Designing a minibinder against a chalcone isomerase family protein

The target was a chalcone isomerase family protein from a Sphingobacteriaceae bacterium, possibly a single domain of it. Its site combined an aromatic loop, flanked by strands bearing charged residues, with a second loop and an adjoining helix.

Target sequence: MIRRIKSLVLFHLLIMNLSLRSQIVVGDVKVPTVFQIEETTLILNGAGLREKYFVDLYVLALYLKVKSSDALKIMHANEHMALKFSVVTNLLTSERMKEAVDEGFTRSTNGNTAPIQNKIDQFKNAFSEELKKGDVFDFVYDSSNGTHIIKNNKLITTIQGLDFKKALFGMWLYKKASDLQDKILGK

Starting binder, 67 residues with three helices: MDDDEREYERLKRRARSILNRADASGLSRPEIMEELRRFIESFASSPGATPAARRAAERLLRYLDEL

This is the structural model for those sequences.
Amino acid sequence: MIRRIKSLVLFHLLIMNLSLRSQIVVGDVKVPTVFQIEETTLILNGAGLREKYFVDLYVLALYLKVKSSDALKIMHANEHMALKFSVVTNLLTSERMKEAVDEGFTRSTNGNTAPIQNKIDQFKNAFSEELKKGDVFDFVYDSSNGTHIIKNNKLITTIQGLDFKKALFGMWLYKKASDLQDKILGK
Amino acid sequence: MDDDEREYERLKRRARSILNRADASGLSRPEIMEELRRFIESFASSPGATPAARRAAERLLRYLDEL
Repeated sequence: MIRRIKSLVLFHLLIMNLSLRSQIVVGDVKVPTVFQIEETTLILNGAGLREKYFVDLYVLALYLKVKSSDALKIMHANEHMALKFSVVTNLLTSERMKEAVDEGFTRSTNGNTAPIQNKIDQFKNAFSEELKKGDVFDFVYDSSNGTHIIKNNKLITTIQGLDFKKALFGMWLYKKASDLQDKILGK
Repeated sequence: MDDDEREYERLKRRARSILNRADASGLSRPEIMEELRRFIESFASSPGATPAARRAAERLLRYLDEL
């Protein structure tokens, strides 16, 4: 990982571009430092690698309007934000991903999935095709229009409701399960 | 580090090396999973395998089934 060192401000346009890295590297994934939602610019809050057992599974990046390390505040906020989910293995099957999604929503809702179950099913349909190393999913919460589920820059579906957004982002922000939460919080 | 964790870390490093090589060779998921399973089982049955090595192998085999 290349650390940026900001030494001078006097090289106006070029130094600003050089001191604002367009991406960082996490694992073998190039993670953009900016995420654009129409007129709204989100900035990278943090990113981390999810490993399970001995297998690197995915890189997760959190994008916010303003950096924050407060997991619950981010989870509950009704404002533009995004998660970028980058698959780094061919070992993660569609079936296993759907099972992990079910388990994640069970945890983030404290077992109360019934009020949003149809939204959970809609979300799971985004993983019906075989996952491949290099697949990128964007979960983009647009506070006016819902959560856009995008795979490889193609919109799959949009899921309404702050209730769903809280549960989805809560999969990583509700109760610390691993150091992945710390990484996306920028800690 | 106790013996169980030392053996588990050793097993994980070797399993990761097998996975990386299989990935580079373009093996299918079933082929990769079978190669990993064979390796983990042989780790527990090698001459001089300790109880800690056997426990590490059993632990990783359970996790492999969850992949």

Initially, binder Lys12, Ala15, Leu36, Leu60 and Leu64 surrounded target Phe54, while binder Leu19, Arg29 and Ile32 lay against target Leu91. All structures and outcomes described here were computed rather than measured. Each mutant was made from, and compared with, the best design so far, called the current lead.

1. The mutant p.Arg16Asp + p.Met33Lys ranked far worse than the starting design. Binder Arg16 had formed salt bridges with target Glu51 and Asp56 and a hydrogen bond to the target's Phe54 backbone, whereas binder Met33 had no consistent partner. No reliable binding arrangement emerged. Repulsion between the new aspartate and the acidic target residues was a plausible cause, although neither replacement was tested alone.

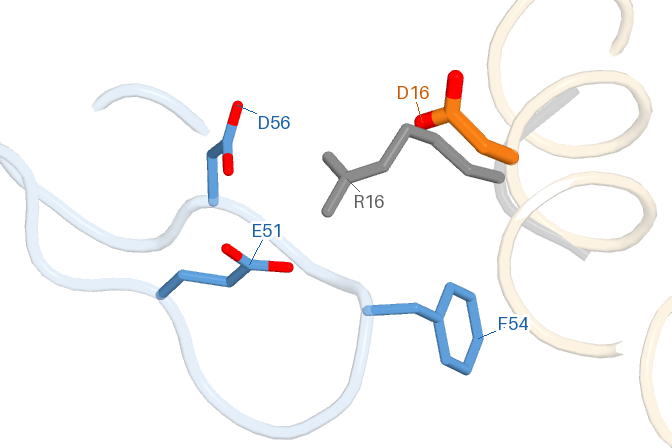
The p.Arg16Asp replacement is overlaid on the earlier pose, with the old side chain gray, the new one orange, and target Glu51, Phe54 and Asp56 blue. Throughout, dashed lines are the polar contacts of just the one model drawn; the description keeps to bonds found in a majority of the models.

2. With p.Asp65Asn, predicted affinity was essentially unchanged. Binder Asp65 had only grazed target Arg96, and asparagine made no lasting contact, suggesting that this charge contributed little. The starting design remained the current lead.

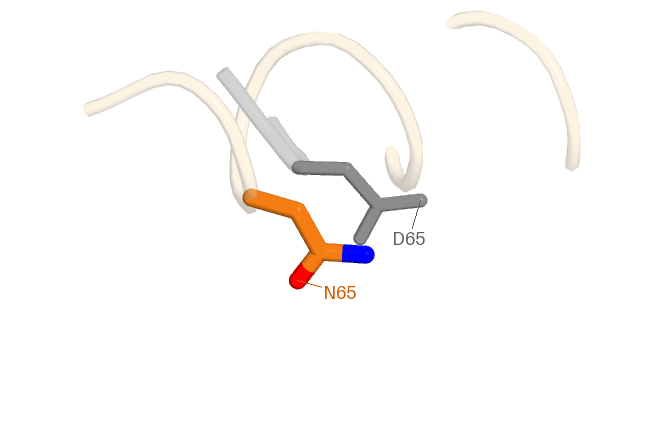
The p.Asp65Asn replacement is shown, with no target residue near enough to draw.

3. The replacement p.Tyr63Ile ranked about level with the current lead and was not kept. Isoleucine rested against target Tyr53, as the binder's tyrosine had, so this helix 3 position apparently did not require an aromatic ring.

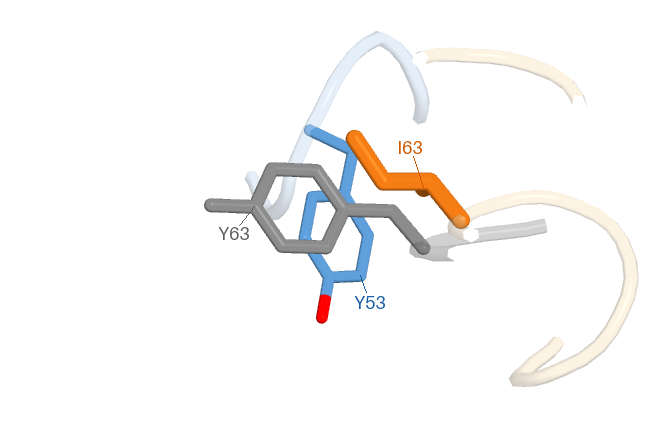
The p.Tyr63Ile replacement appears beside target Tyr53.

4. Predicted affinity decreased sharply with p.Ala15Arg. Binder Ala15, in helix 1, had sat against target Phe54, and the mutant could not be placed on the target with confidence. A long, charged side chain probably did not fit the space occupied by a methyl group.

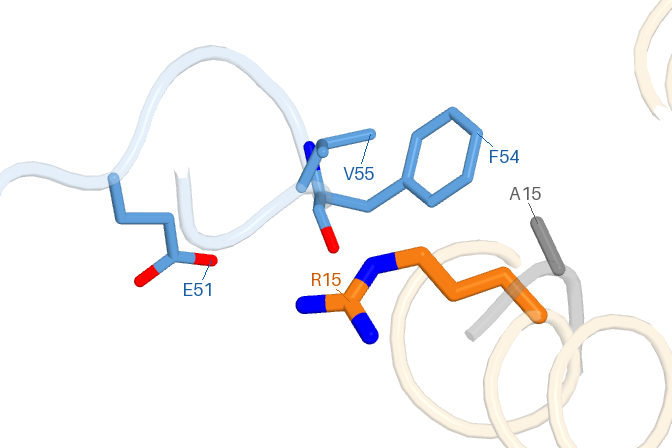
The p.Ala15Arg replacement is overlaid on the earlier pose beside target Glu51, Phe54 and Val55.

5. The pair p.Ala15Asp + p.Tyr63Ser was predicted to destabilize the complex greatly. The original binder residues had touched target Phe54 and Tyr53, respectively, and the mutant had no dependable pose. Burying a carboxylate beside one ring and reducing the packing against the other could each have contributed.

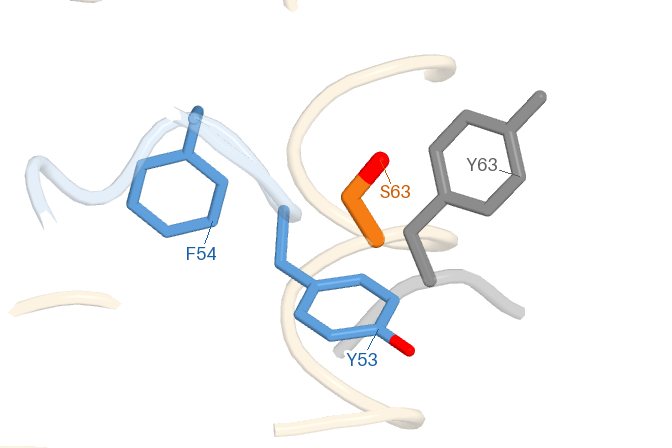
The p.Tyr63Ser replacement is shown with target Tyr53 and Phe54.

6. The mutant p.Leu67Arg ranked far worse. The binder's terminal leucine had nestled against target Tyr53 and Val55 while its backbone hydrogen-bonded to target Arg96. With arginine, the binding arrangement became uncertain, perhaps because a positive charge suited neither the hydrophobic patch nor the nearby target arginine.

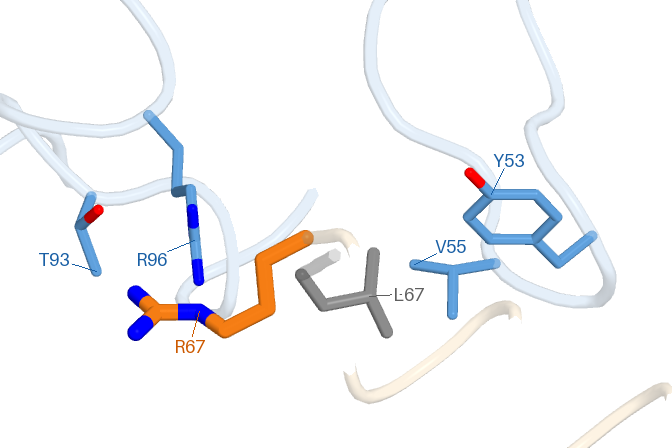
The p.Leu67Arg replacement is overlaid on the earlier pose beside target Tyr53, Val55, Thr93 and Arg96.

7. Predicted affinity increased with p.Leu27Lys + p.Leu60Met, which became the current lead. In a binder loop, Leu27 had lacked a regular partner, but the Lys27 backbone hydrogen-bonded to target Asn90. Binder Met60 preserved the packing against target Phe54. Binder Asp23 also gained packing and a hydrogen bond with target Thr89, plus a hydrogen bond to the target's Asn90 backbone. Fuller engagement of this target loop may have explained the gain, which could not be assigned to either replacement alone.

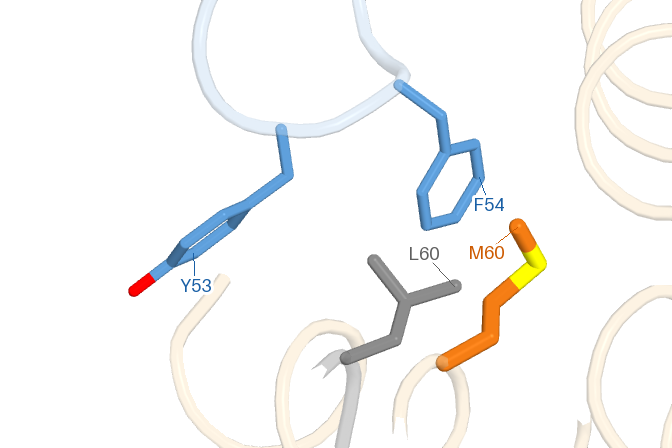
The p.Leu60Met replacement appears with target Tyr53 and Phe54.

8. The combination p.Leu36Trp + p.Tyr63Leu ranked far worse than the current lead. Binder Leu36, in helix 2, had met target Phe54, and binder Tyr63 had met target Tyr53. No convincing complex was obtained. Since position 63 had tolerated isoleucine, crowding by tryptophan seemed the likelier cause, though this was not isolated.

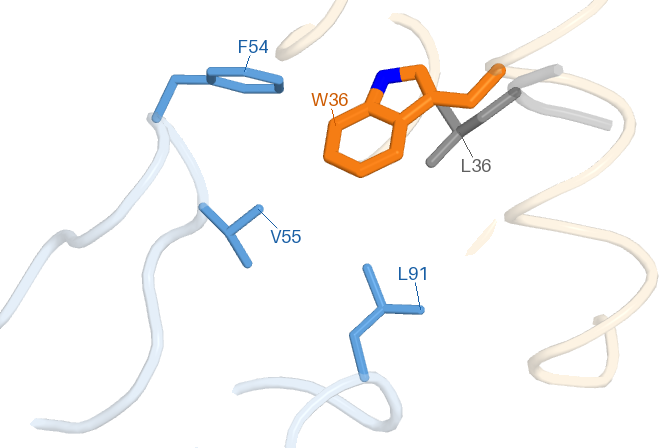
The p.Leu36Trp replacement is drawn with target Phe54, Val55 and Leu91.

9. A large decrease in predicted affinity followed p.Ala24Arg + p.Tyr63Arg. Binder Ala24 had brushed target Lys133, whereas Arg24 found no steady partner. Binder Arg63 still lay against target Tyr53, but binder Asp23 lost its links to target Thr89 and Asn90. Added positive charge near target Lys133 may have disturbed that edge of the interface.

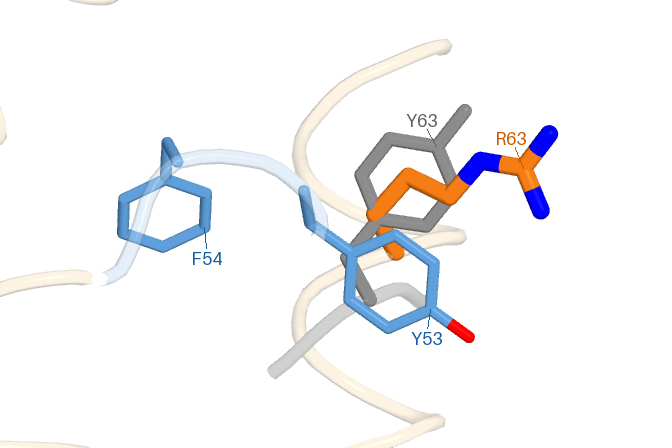
The p.Tyr63Arg replacement appears beside target Tyr53 and Phe54.

10. The replacement p.Ala15Glu was predicted to destabilize the complex. Glutamate still touched target Phe54, and salt bridges appeared from binder Lys12 to target Glu51 and from binder Asp23 to target Lys133. However, binder Arg16 and Leu19 stopped packing against target Phe54 and Val55, respectively, and Asp23 lost its hydrogen bond to target Thr89. As with arginine, a larger, charged residue seemed to fit poorly here.

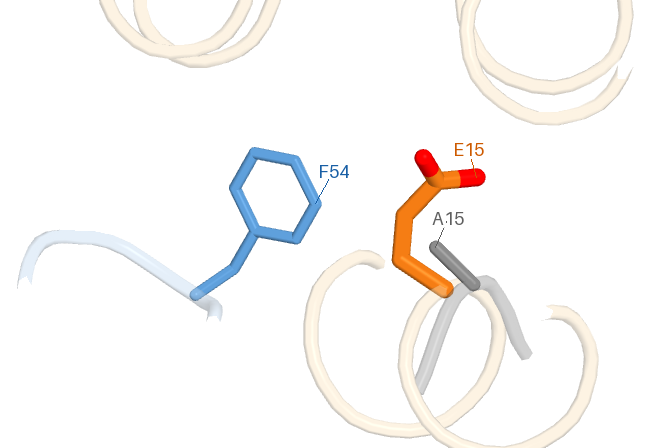
The p.Ala15Glu replacement is shown with target Phe54.

11. The mutant p.Arg16Lys ranked about the same and was not adopted. Lysine lacked arginine's hydrogen bond to the target's Phe54 backbone, but kept the packing against that residue and the salt bridge to target Asp56, and also paired with target Glu51. Either long, positive side chain appeared adequate.

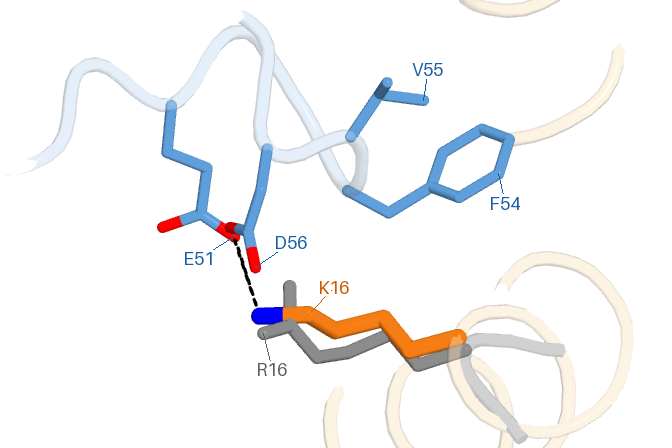
The p.Arg16Lys replacement appears with target Glu51, Phe54, Val55 and Asp56.

12. Predicted affinity decreased with p.Arg16Glu. The salt bridge to target Asp56 and the hydrogen bond to the target's Phe54 backbone disappeared, leaving only glancing contact with Phe54. Together with the lysine result, this suggested that the acidic target strands favored a positive partner at binder position 16.

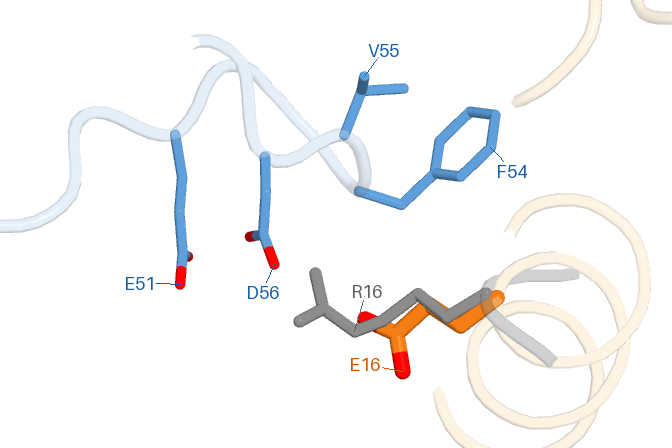
The p.Arg16Glu replacement is drawn with target Glu51, Phe54, Val55 and Asp56.

13. The pair p.Leu19Val + p.Leu67Ile left predicted affinity much as it was and was not retained. The shorter binder Val19 still reached target Leu91 but not Val55. Binder Ile67 exchanged target Tyr53 for Leu91 while keeping its other partners. Elsewhere, binder Lys12 paired with target Glu51, and binder Leu64 lost target Phe54. These conservative replacements seemed mainly to redistribute the packing.

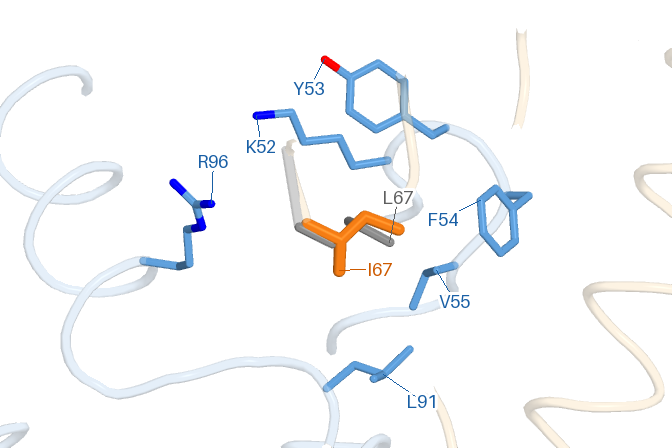
The p.Leu67Ile replacement appears among target Lys52, Tyr53, Phe54, Val55, Leu91 and Arg96.

14. The replacement p.Asp23Glu was predicted to stabilize the complex and joined the current lead. In helix 1, glutamate kept aspartate's interactions with target Thr89 and the Asn90 backbone but no longer packed against target Lys133. Binder Lys12 gained a salt bridge to target Glu51. The extra methylene may have eased the hydrogen-bond geometry, although the similar local contacts did not clearly explain the gain.

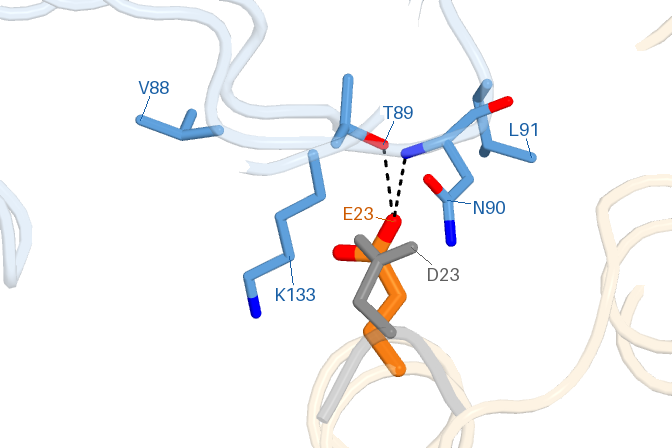
The p.Asp23Glu replacement is shown with target Val88, Thr89, Asn90, Leu91 and Lys133.

15. The mutant p.Leu64Tyr + p.Asp65Thr ranked worse. Binder Leu64 had packed against target Phe54, which tyrosine scarcely reached, and binder Thr65 lost aspartate's faint contact with target Arg96. Binder Tyr63 gained target Phe54, while binder Leu67 lost target Tyr53. Because position 65 had tolerated asparagine, poor accommodation of tyrosine was the more plausible, though unproven, explanation.

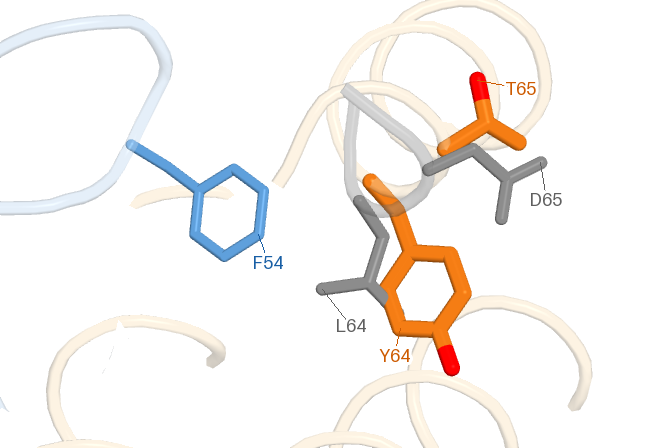
The p.Leu64Tyr + p.Asp65Thr replacements appear beside target Phe54.

16. With p.Tyr63Trp + p.Leu67Phe, predicted affinity decreased greatly. Binder Trp63 spread beyond target Tyr53 to Lys52, Phe54 and Val55, while binder Phe67 traded target Tyr53 and Phe54 for Leu57 and Leu91. Binder Lys12 lost its salt bridge, binder Leu64 its packing against target Phe54, and binder Glu66 its hydrogen bond to target Tyr53. The large rings may have gained their contacts by displacing better-fitting neighbors.

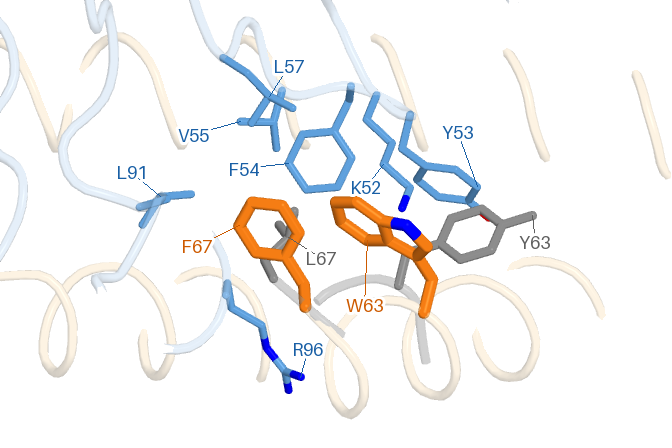
The p.Tyr63Trp + p.Leu67Phe replacements are shown with target Lys52, Tyr53, Phe54, Val55, Leu57, Leu91 and Arg96.

17. The combination p.Lys12Phe + p.Tyr63Gln ranked better and became the current lead. Binder Phe12 kept contact with target Phe54, and binder Gln63 with target Tyr53. Target Glu51 lost its salt bridges to binder positions 12 and 16, but the backbone of binder Glu66 switched its hydrogen bond from target Arg96 to Lys52, which binder Leu67 now also touched. Aromatic packing at position 12, a slimmer residue at 63, or both may have outweighed the lost charge pairs.

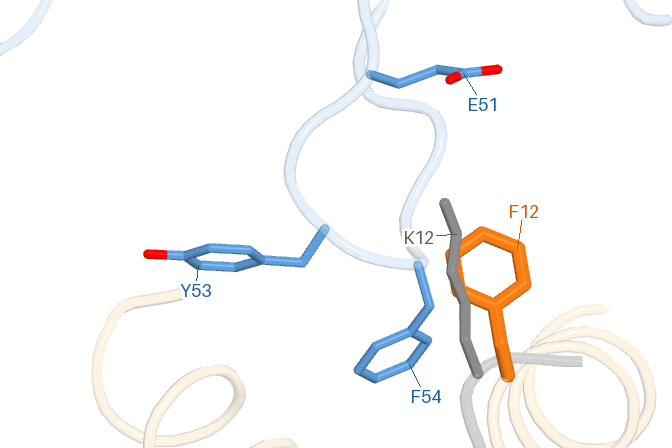
The p.Lys12Phe replacement appears with target Glu51, Tyr53 and Phe54.

The best design overall carried p.Lys12Phe + p.Asp23Glu + p.Leu27Lys + p.Leu60Met + p.Tyr63Gln. It ranked far better than the starting design, and its interface was predicted with confidence.

Final binder sequence: MDDDEREYERLFRRARSILNRAEASGKSRPEIMEELRRFIESFASSPGATPAARRAAERMLRQLDEL

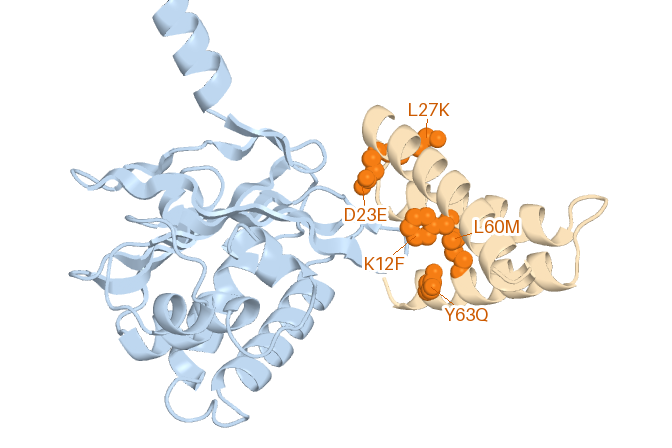
The whole final complex is shown with the target pale blue, the binder pale orange, and side chains differing from the start as orange spheres.

The predictions favored a snug hydrophobic enclosure for target Phe54, built from binder Phe12, Ala15, Leu19, Leu36, Met60, Leu64 and Leu67, with arginine or lysine at position 16 facing target Asp56. At the second target loop, binder Leu19, Arg29, Ile32 and Met33 covered target Leu91, while binder Glu23, preferred over aspartate, and the Lys27 backbone supplied hydrogen bonds. Binder Gln63, Glu66 and Leu67 met target Tyr53, with no need for a ring at 63. The predictions disfavored larger, charged residues at binder position 15, acids at 16 and arginine at 67. Bulky aromatics at 36, 64 and 67, and tryptophan at 63, also appeared best avoided, although that evidence came only from paired replacements.